User: The target is glutathione peroxidase from Crassostrea gigas: MTADVYTNISRPVATASKAVRFTYQYHQLNAYVGEDSHLRVMGFPCNQFGHQEPADNATELFNGLKYVRPGSDFVPTFDIMGIGDVNGEKESFVYTYLKERCRLPDEAKFNPHESFWKTFKIRDVVWNFEKFLVDSNGVPVLRFLSTVEPMDILKISKLLLNDPSCNSCLETELKILESKYPKK

The starting nanobody, numbered sequentially: EVQLVESGGGLVQPGGSLTLSCAASGSTFGIIDMAWYRQAPGKKRELVAGISRGGNTNYMDSVKGRFTISRDNAKNSVYLQMNSLRAEDTAVYYCTATKAFASYTIMRNYWGQGTLVTVSS

Co-folded model of the target and the binder:
Amino acid sequence: MTADVYTNISRPVATASKAVRFTYQYHQLNAYVGEDSHLRVMGFPCNQFGHQEPADNATELFNGLKYVRPGSDFVPTFDIMGIGDVNGEKESFVYTYLKERCRLPDEAKFNPHESFWKTFKIRDVVWNFEKFLVDSNGVPVLRFLSTVEPMDILKISKLLLNDPSCNSCLETELKILESKYPKK
Amino acid sequence: EVQLVESGGGLVQPGGSLTLSCAASGSTFGIIDMAWYRQAPGKKRELVAGISRGGNTNYMDSVKGRFTISRDNAKNSVYLQMNSLRAEDTAVYYCTATKAFASYTIMRNYWGQGTLVTVSS
């Protein structure tokens, strides 16, 4: 039995940009998987957000994590998948699956680009470090925007591991989390 | 918690029509999107149609012009009018609702048990 987090992660970059806003979450992803061997993270490096250039190789990715951002000899202890797209014509089949089964409503849509972005693909991933929580049956049950921290998701994941059928337990914990995130 | 109950499935001839209904009950405050999915035997579950709280709709290409999704926000209900039915529309149809938490930073999907639609002569 597993509780898996699927998250698109930023490629490490030397320049200041909005893409680096959530790189502190790399440490929390390590802590998350360290809590229980049934907790897994599948990290998908993606160049589609706040990044100028297409994919780097695996060596460059790991060196960037270690020496640049988050730096300080950081080594990820969660799984890192191949670099790829999460939106658009070449999007990974994994992300097509997740997005179709765990939609982002219109009210949550945000596009930081200057161009107007209005398509039926508005359910697309909108920034780095979005998370999909997938239960042991491979079903995406929750979607979290970038600001929701892995350590807060950890509480939800432990409920899924211990009592996967308790819908009211999950909703109670989600309501507790509301106090940690600002109202609009 | 949210509970979803589908109704309206059944056996229908090609070219016929059906209306599916789904009512949400329980802690329905915060439901924003509702949708219909379907799953044919041996196939993956696919989105058929969705509708936002504000009435914005989306449809898979193969059902555009034949299916119409609508919702009644006061009753927390969603409907799927299915016209010009074809054999390939045979599937179990699932109602879904998306509930938002933490100022729309967390979304949870709820699923009904499904209702069978069979299109055959």

Nothing here is measured; all structures and effects on binding are model predictions.

The first step is N109D. Binder N109 hydrogen-bonds to the backbone of target R101 and rests against C102. Would the nanobody bind better or worse?

Advisor: Far worse, the model predicts, so the starting design stays as the template. The variant cannot be placed reliably. One possible reason is that aspartate lacks asparagine's side-chain hydrogen-bond donor.

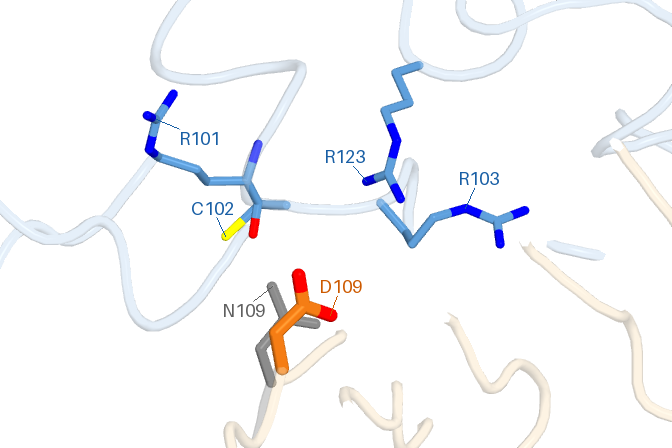
N109D, with the old side chain gray, the new one orange, and target R101, C102 and R103 blue. The close-ups each come from a single predicted structure, whose polar contacts are dashed; some don't hold up in repeat predictions, and the text doesn't count them.

User: Binder T105 and M107 pair backbones with target L145 and R143 respectively, and the methionine also touches target L104, P105, R143 and L145. Does T105E with M107L hurt binding?

Advisor: No, predicted binding is essentially unchanged, and the template stays. Binder E105 touches target L145 and hydrogen-bonds to T147, while binder L107 loses the L145 contact. Both backbone pairings survive, which may matter more.

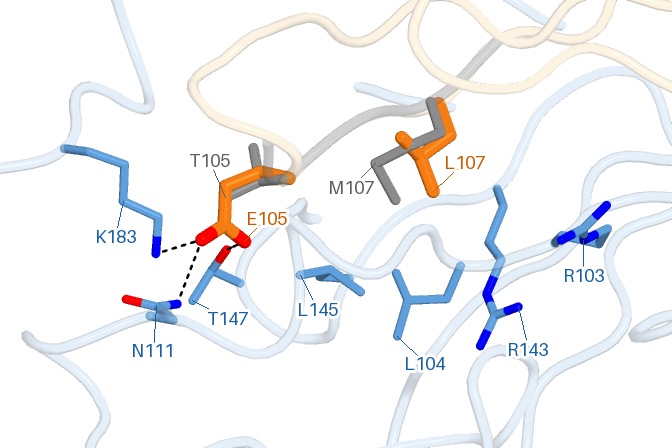
T105E and M107L near target L104, R143, L145 and T147.

User: Binder R53, in CDR2, only grazes target E107. Does binding get worse or better with R53S?

Advisor: Most likely neither, by the prediction, so the template stands. Serine also just brushes E107, suggesting that this position contributes little.

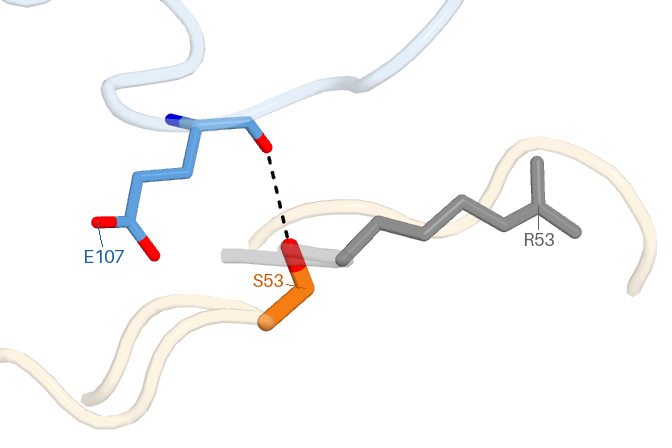
R53S beside target E107.

User: Binder M107 lies against target L104, P105, R143 and L145. Rate M107I: helps, hurts, or neutral?

Advisor: Helps, in the model, and this becomes the template. Isoleucine keeps the backbone bond to target R143 but packs only against P105. Elsewhere, binder E1 gains hydrogen bonds to the backbone of target L170 and E171, and binder D33 loses its salt bridge to target R103. Beta-branched residues favor extended backbones, so isoleucine may steady CDR3 along the target's strand.

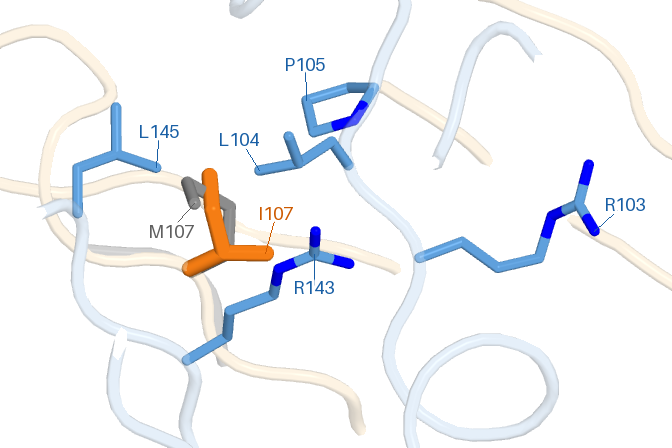
M107I among target L104, P105, R143 and L145.

User: Binder F101 sits on a target helix, against E171, L174, K175 and E178. Is F101Y affinity-enhancing, affinity-reducing, or affinity-neutral?

Advisor: Affinity-reducing, as predicted here, so it is set aside. Tyrosine hydrogen-bonds to target E171 but leaves K175, and binder E1 loses its bonds to target L170 and E171. The new bond may not repay those losses.

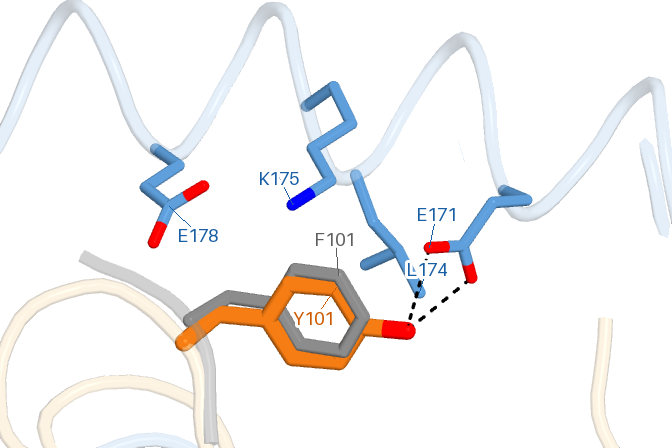
F101Y with target E171, L174, K175 and E178.

User: Binder F101 covers that helix, and binder I106 nestles against target F144, V148 and L177. Would binding be better or worse after F101K with I106Q?

Advisor: Much worse, apparently: the model finds no dependable binding arrangement. Putting polar side chains at two hydrophobic contacts probably costs packing, though neither mutation can be blamed individually.

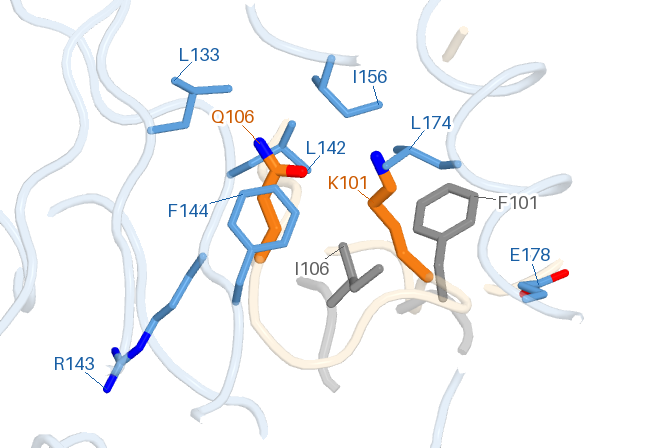
F101K and I106Q laid onto the template's pose, near target F144, L174 and E178.

User: Binder Y110 hydrogen-bonds to target E171. Does Y110G hurt binding?

Advisor: Yes, predicted binding suffers badly, and the variant's placement is uncertain. Glycine cannot make that side-chain bond, and its flexibility may also loosen the base of CDR3.

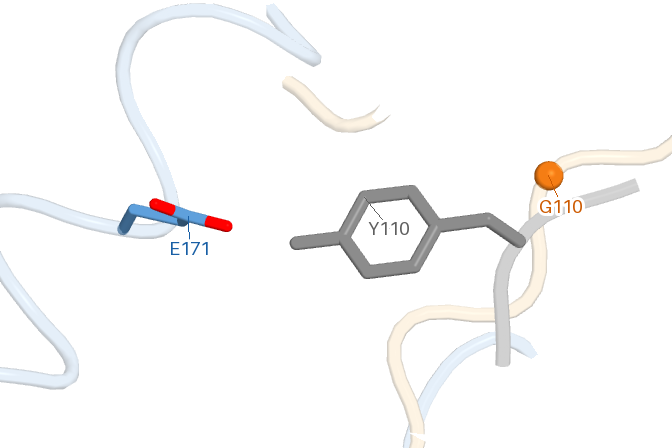
Y110G laid onto the template's pose, beside target E171.

User: Binder T105 and I107 pair with the target strand at L145 and R143, and the isoleucine touches target P105. Does binding get worse or better with T105I plus I107D?

Advisor: Far worse, most likely, with no reliable complex predicted. A charge beside the target's nonpolar P105, from a residue that forms strands poorly, is a plausible cause, but this step does not separate the mutations.

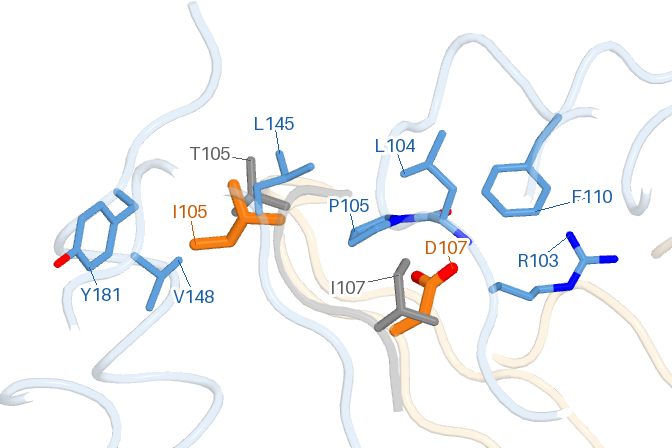
T105I and I107D near target L104, P105, L145 and Y181.

User: Binder A102 touches target E178 and Y181, and its backbone hydrogen-bonds to E178. Rate A102L: helps, hurts, or neutral?

Advisor: Hurts greatly in the prediction, which yields no trustworthy contacts. Leucine may simply be too large for the space alanine occupies.

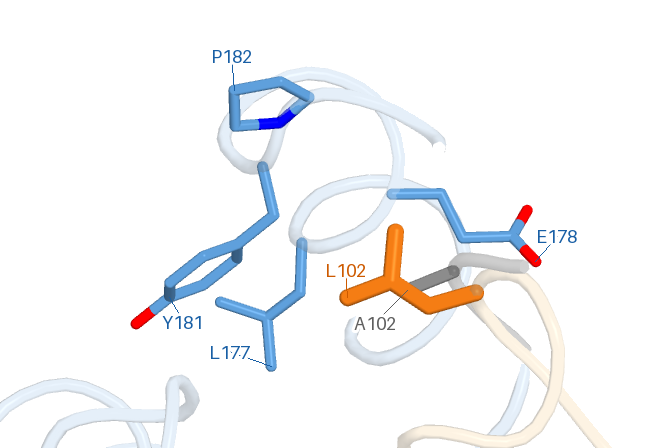
A102L beside target L177, E178 and Y181.

User: In the template, binder D33 touches target P105, forms a salt bridge with R123 and lies near the like-charged E107. Categorise D33V: affinity-enhancing, affinity-reducing, or affinity-neutral.

Advisor: Affinity-reducing, by the model, so the template still carries only M107I. Valine makes no stable target contact, and binder Y104 loses touch with target A108. Losing the polar interaction seems to outweigh any relief from repulsion.

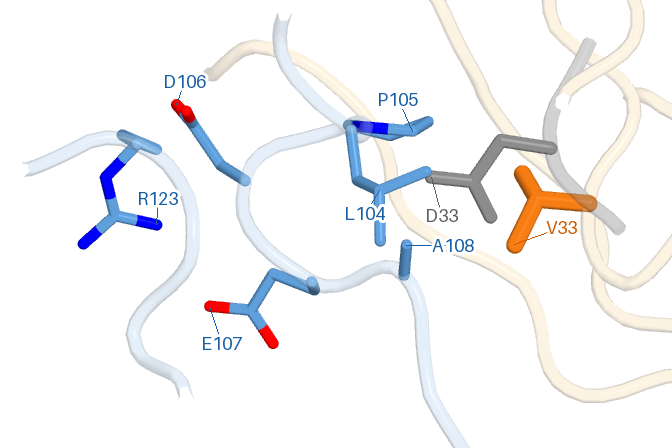
D33V near target P105, E107 and R123.

User: Binder F101 lies on the target helix, while binder N109 meets target R101 and C102. Would binding be better or worse after F101Y with N109L?

Advisor: Better, the model predicts, and both mutations enter the template. Binder L109 packs against target V141 and pairs backbones with it, extending the strand pairing. Binder Y101 hydrogen-bonds to target E171, and binder R108 gains a salt bridge to the same glutamate. Since F101Y alone does worse on the same template, N109L appears to supply the gain, alone or in cooperation with the tyrosine.

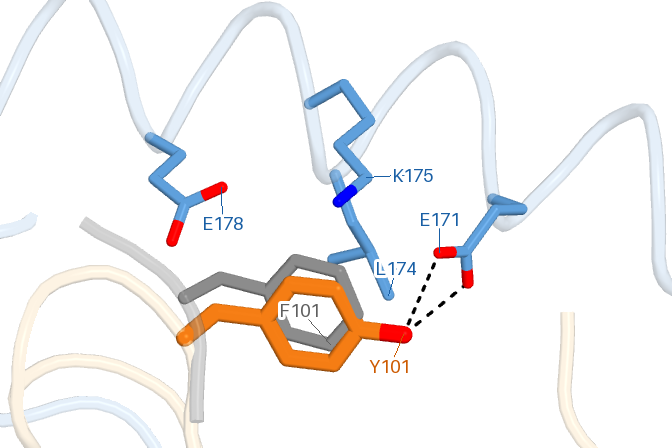
F101Y against target E171, L174, K175 and E178.

User: Binder I107 now makes only its backbone bond to target R143. Does the reversion I107M hurt binding?

Advisor: Yes, it hurts predicted binding, so isoleucine stays. Methionine keeps that bond and touches target R103, L104 and R143, while binder E1 loses target N167 and S168. The extra packing does not translate into a gain, which fits the idea that backbone shape matters more here.

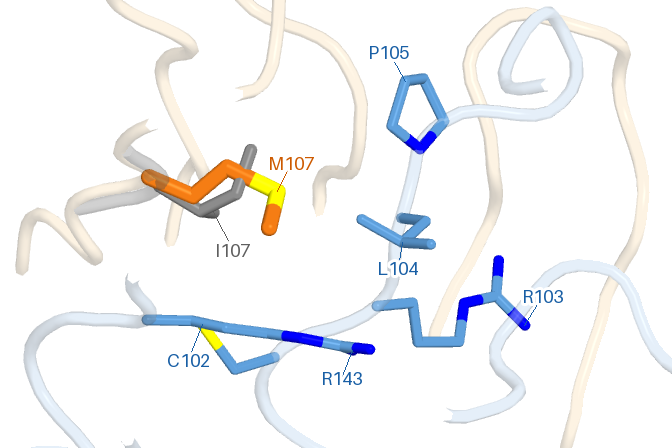
I107M among target R103, L104 and R143.

User: Binder D33 now forms its salt bridge with target R103. Does binding get worse or better with D33N?

Advisor: Better, most likely, and this predicted gain joins the template. Asparagine hydrogen-bonds to the backbone of target R103. Binder R45, N56 and I107 pick up contacts with target R101, D106 and L104 respectively, though binder L109 stops packing against target V141. Given the valine result, the site seems to suit a polar residue, perhaps best uncharged near the target's acidic loop.

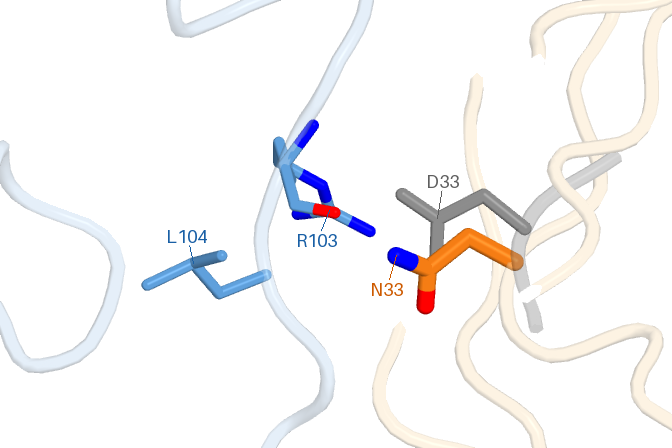
D33N beside target R103 and L104.

User: Binder T105 pairs backbones with target L145 and touches Y181. Rate T105L: helps, hurts, or neutral?

Advisor: Neutral in the model, so the template keeps threonine. Leucine preserves both contacts and adds packing against target L145. This position probably works mainly through its backbone.

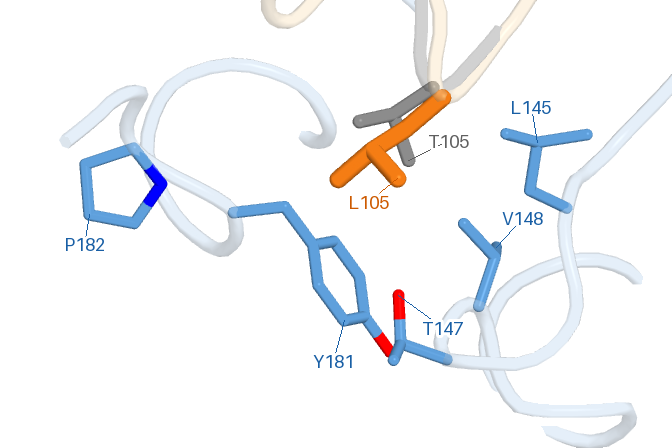
T105L near target L145, T147 and Y181.

User: Binder Y104 touches target P105, A108 and L145 and hydrogen-bonds to the backbone of K109. Binder L109 pairs with target V141. Is Y104L with L109R affinity-enhancing, affinity-reducing, or affinity-neutral?

Advisor: Strongly affinity-reducing, by the prediction, so the template is unchanged. No convincing complex emerges. The cause could be the lost tyrosine contacts, a new positive charge near target R101, or both.

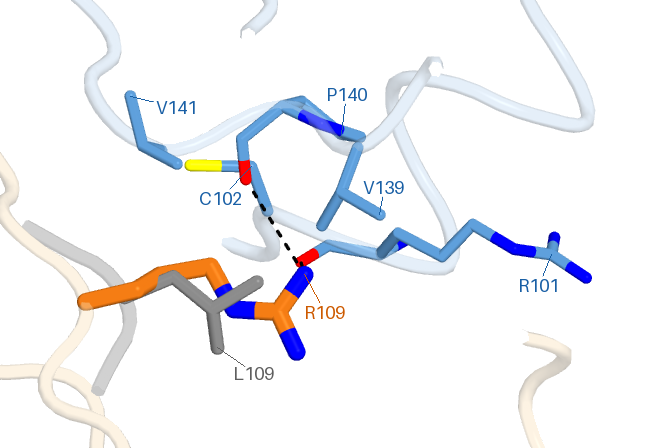
L109R near target R101, C102 and V141.

User: Binder L109 has that backbone bond to target V141. Would binding be better or worse after L109T?

Advisor: Far worse, according to the model, so leucine stays. Threonine keeps the bond and adds one to the backbone of target R101, while binder I107 loses target L104. These contacts do not explain so large a drop.

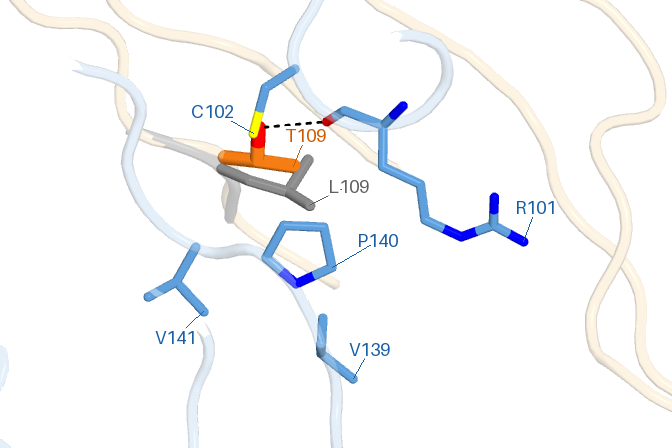
L109T near target R101, C102 and V141.

User: Which design is best overall?

Advisor: The template carrying D33N, F101Y, M107I and N109L, which has a confidently modelled interface and is predicted to bind far better than the start: EVQLVESGGGLVQPGGSLTLSCAASGSTFGIINMAWYRQAPGKKRELVAGISRGGNTNYMDSVKGRFTISRDNAKNSVYLQMNSLRAEDTAVYYCTATKAYASYTIIRLYWGQGTLVTVSS

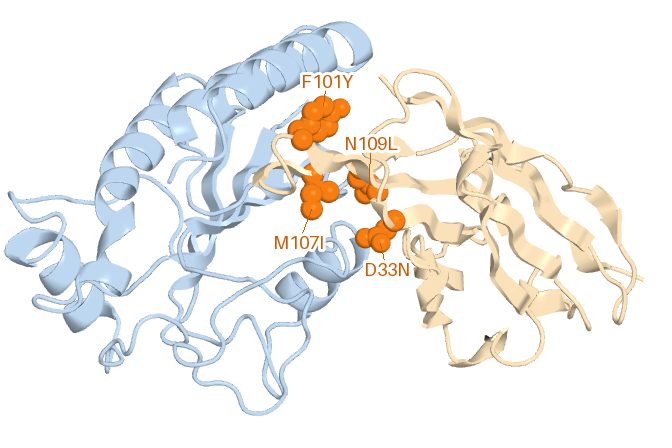
The final complex, with the target pale blue, the binder pale orange and the mutated side chains as orange spheres.

User: What does this target want from a binder?

Advisor: The predictions favor a CDR3 that runs along the target's strand, with binder positions 105, 107 and 109 pairing backbones with target L145, R143 and V141. Binder position 105 tolerates several side chains, 107 does best with isoleucine, and 109 with leucine.

Around that strand, they favor keeping binder I106 against target F144 and L177, binder Y104 against target P105 and A108, and a small residue at binder 102. Binder K99, Y101, R108 and Y110 supply polar partners for target E171, though tyrosine at 101 shows no benefit alone. At binder 33, a neutral amide is preferred beside target R103.

The binder changes to avoid are aspartate or threonine at 109, leucine at 102, glycine at 110, valine at 33 and methionine at 107. Charged or polar replacements at 101, 106 and 107, along with Y104L and L109R, also look risky, although that evidence comes only from paired mutations.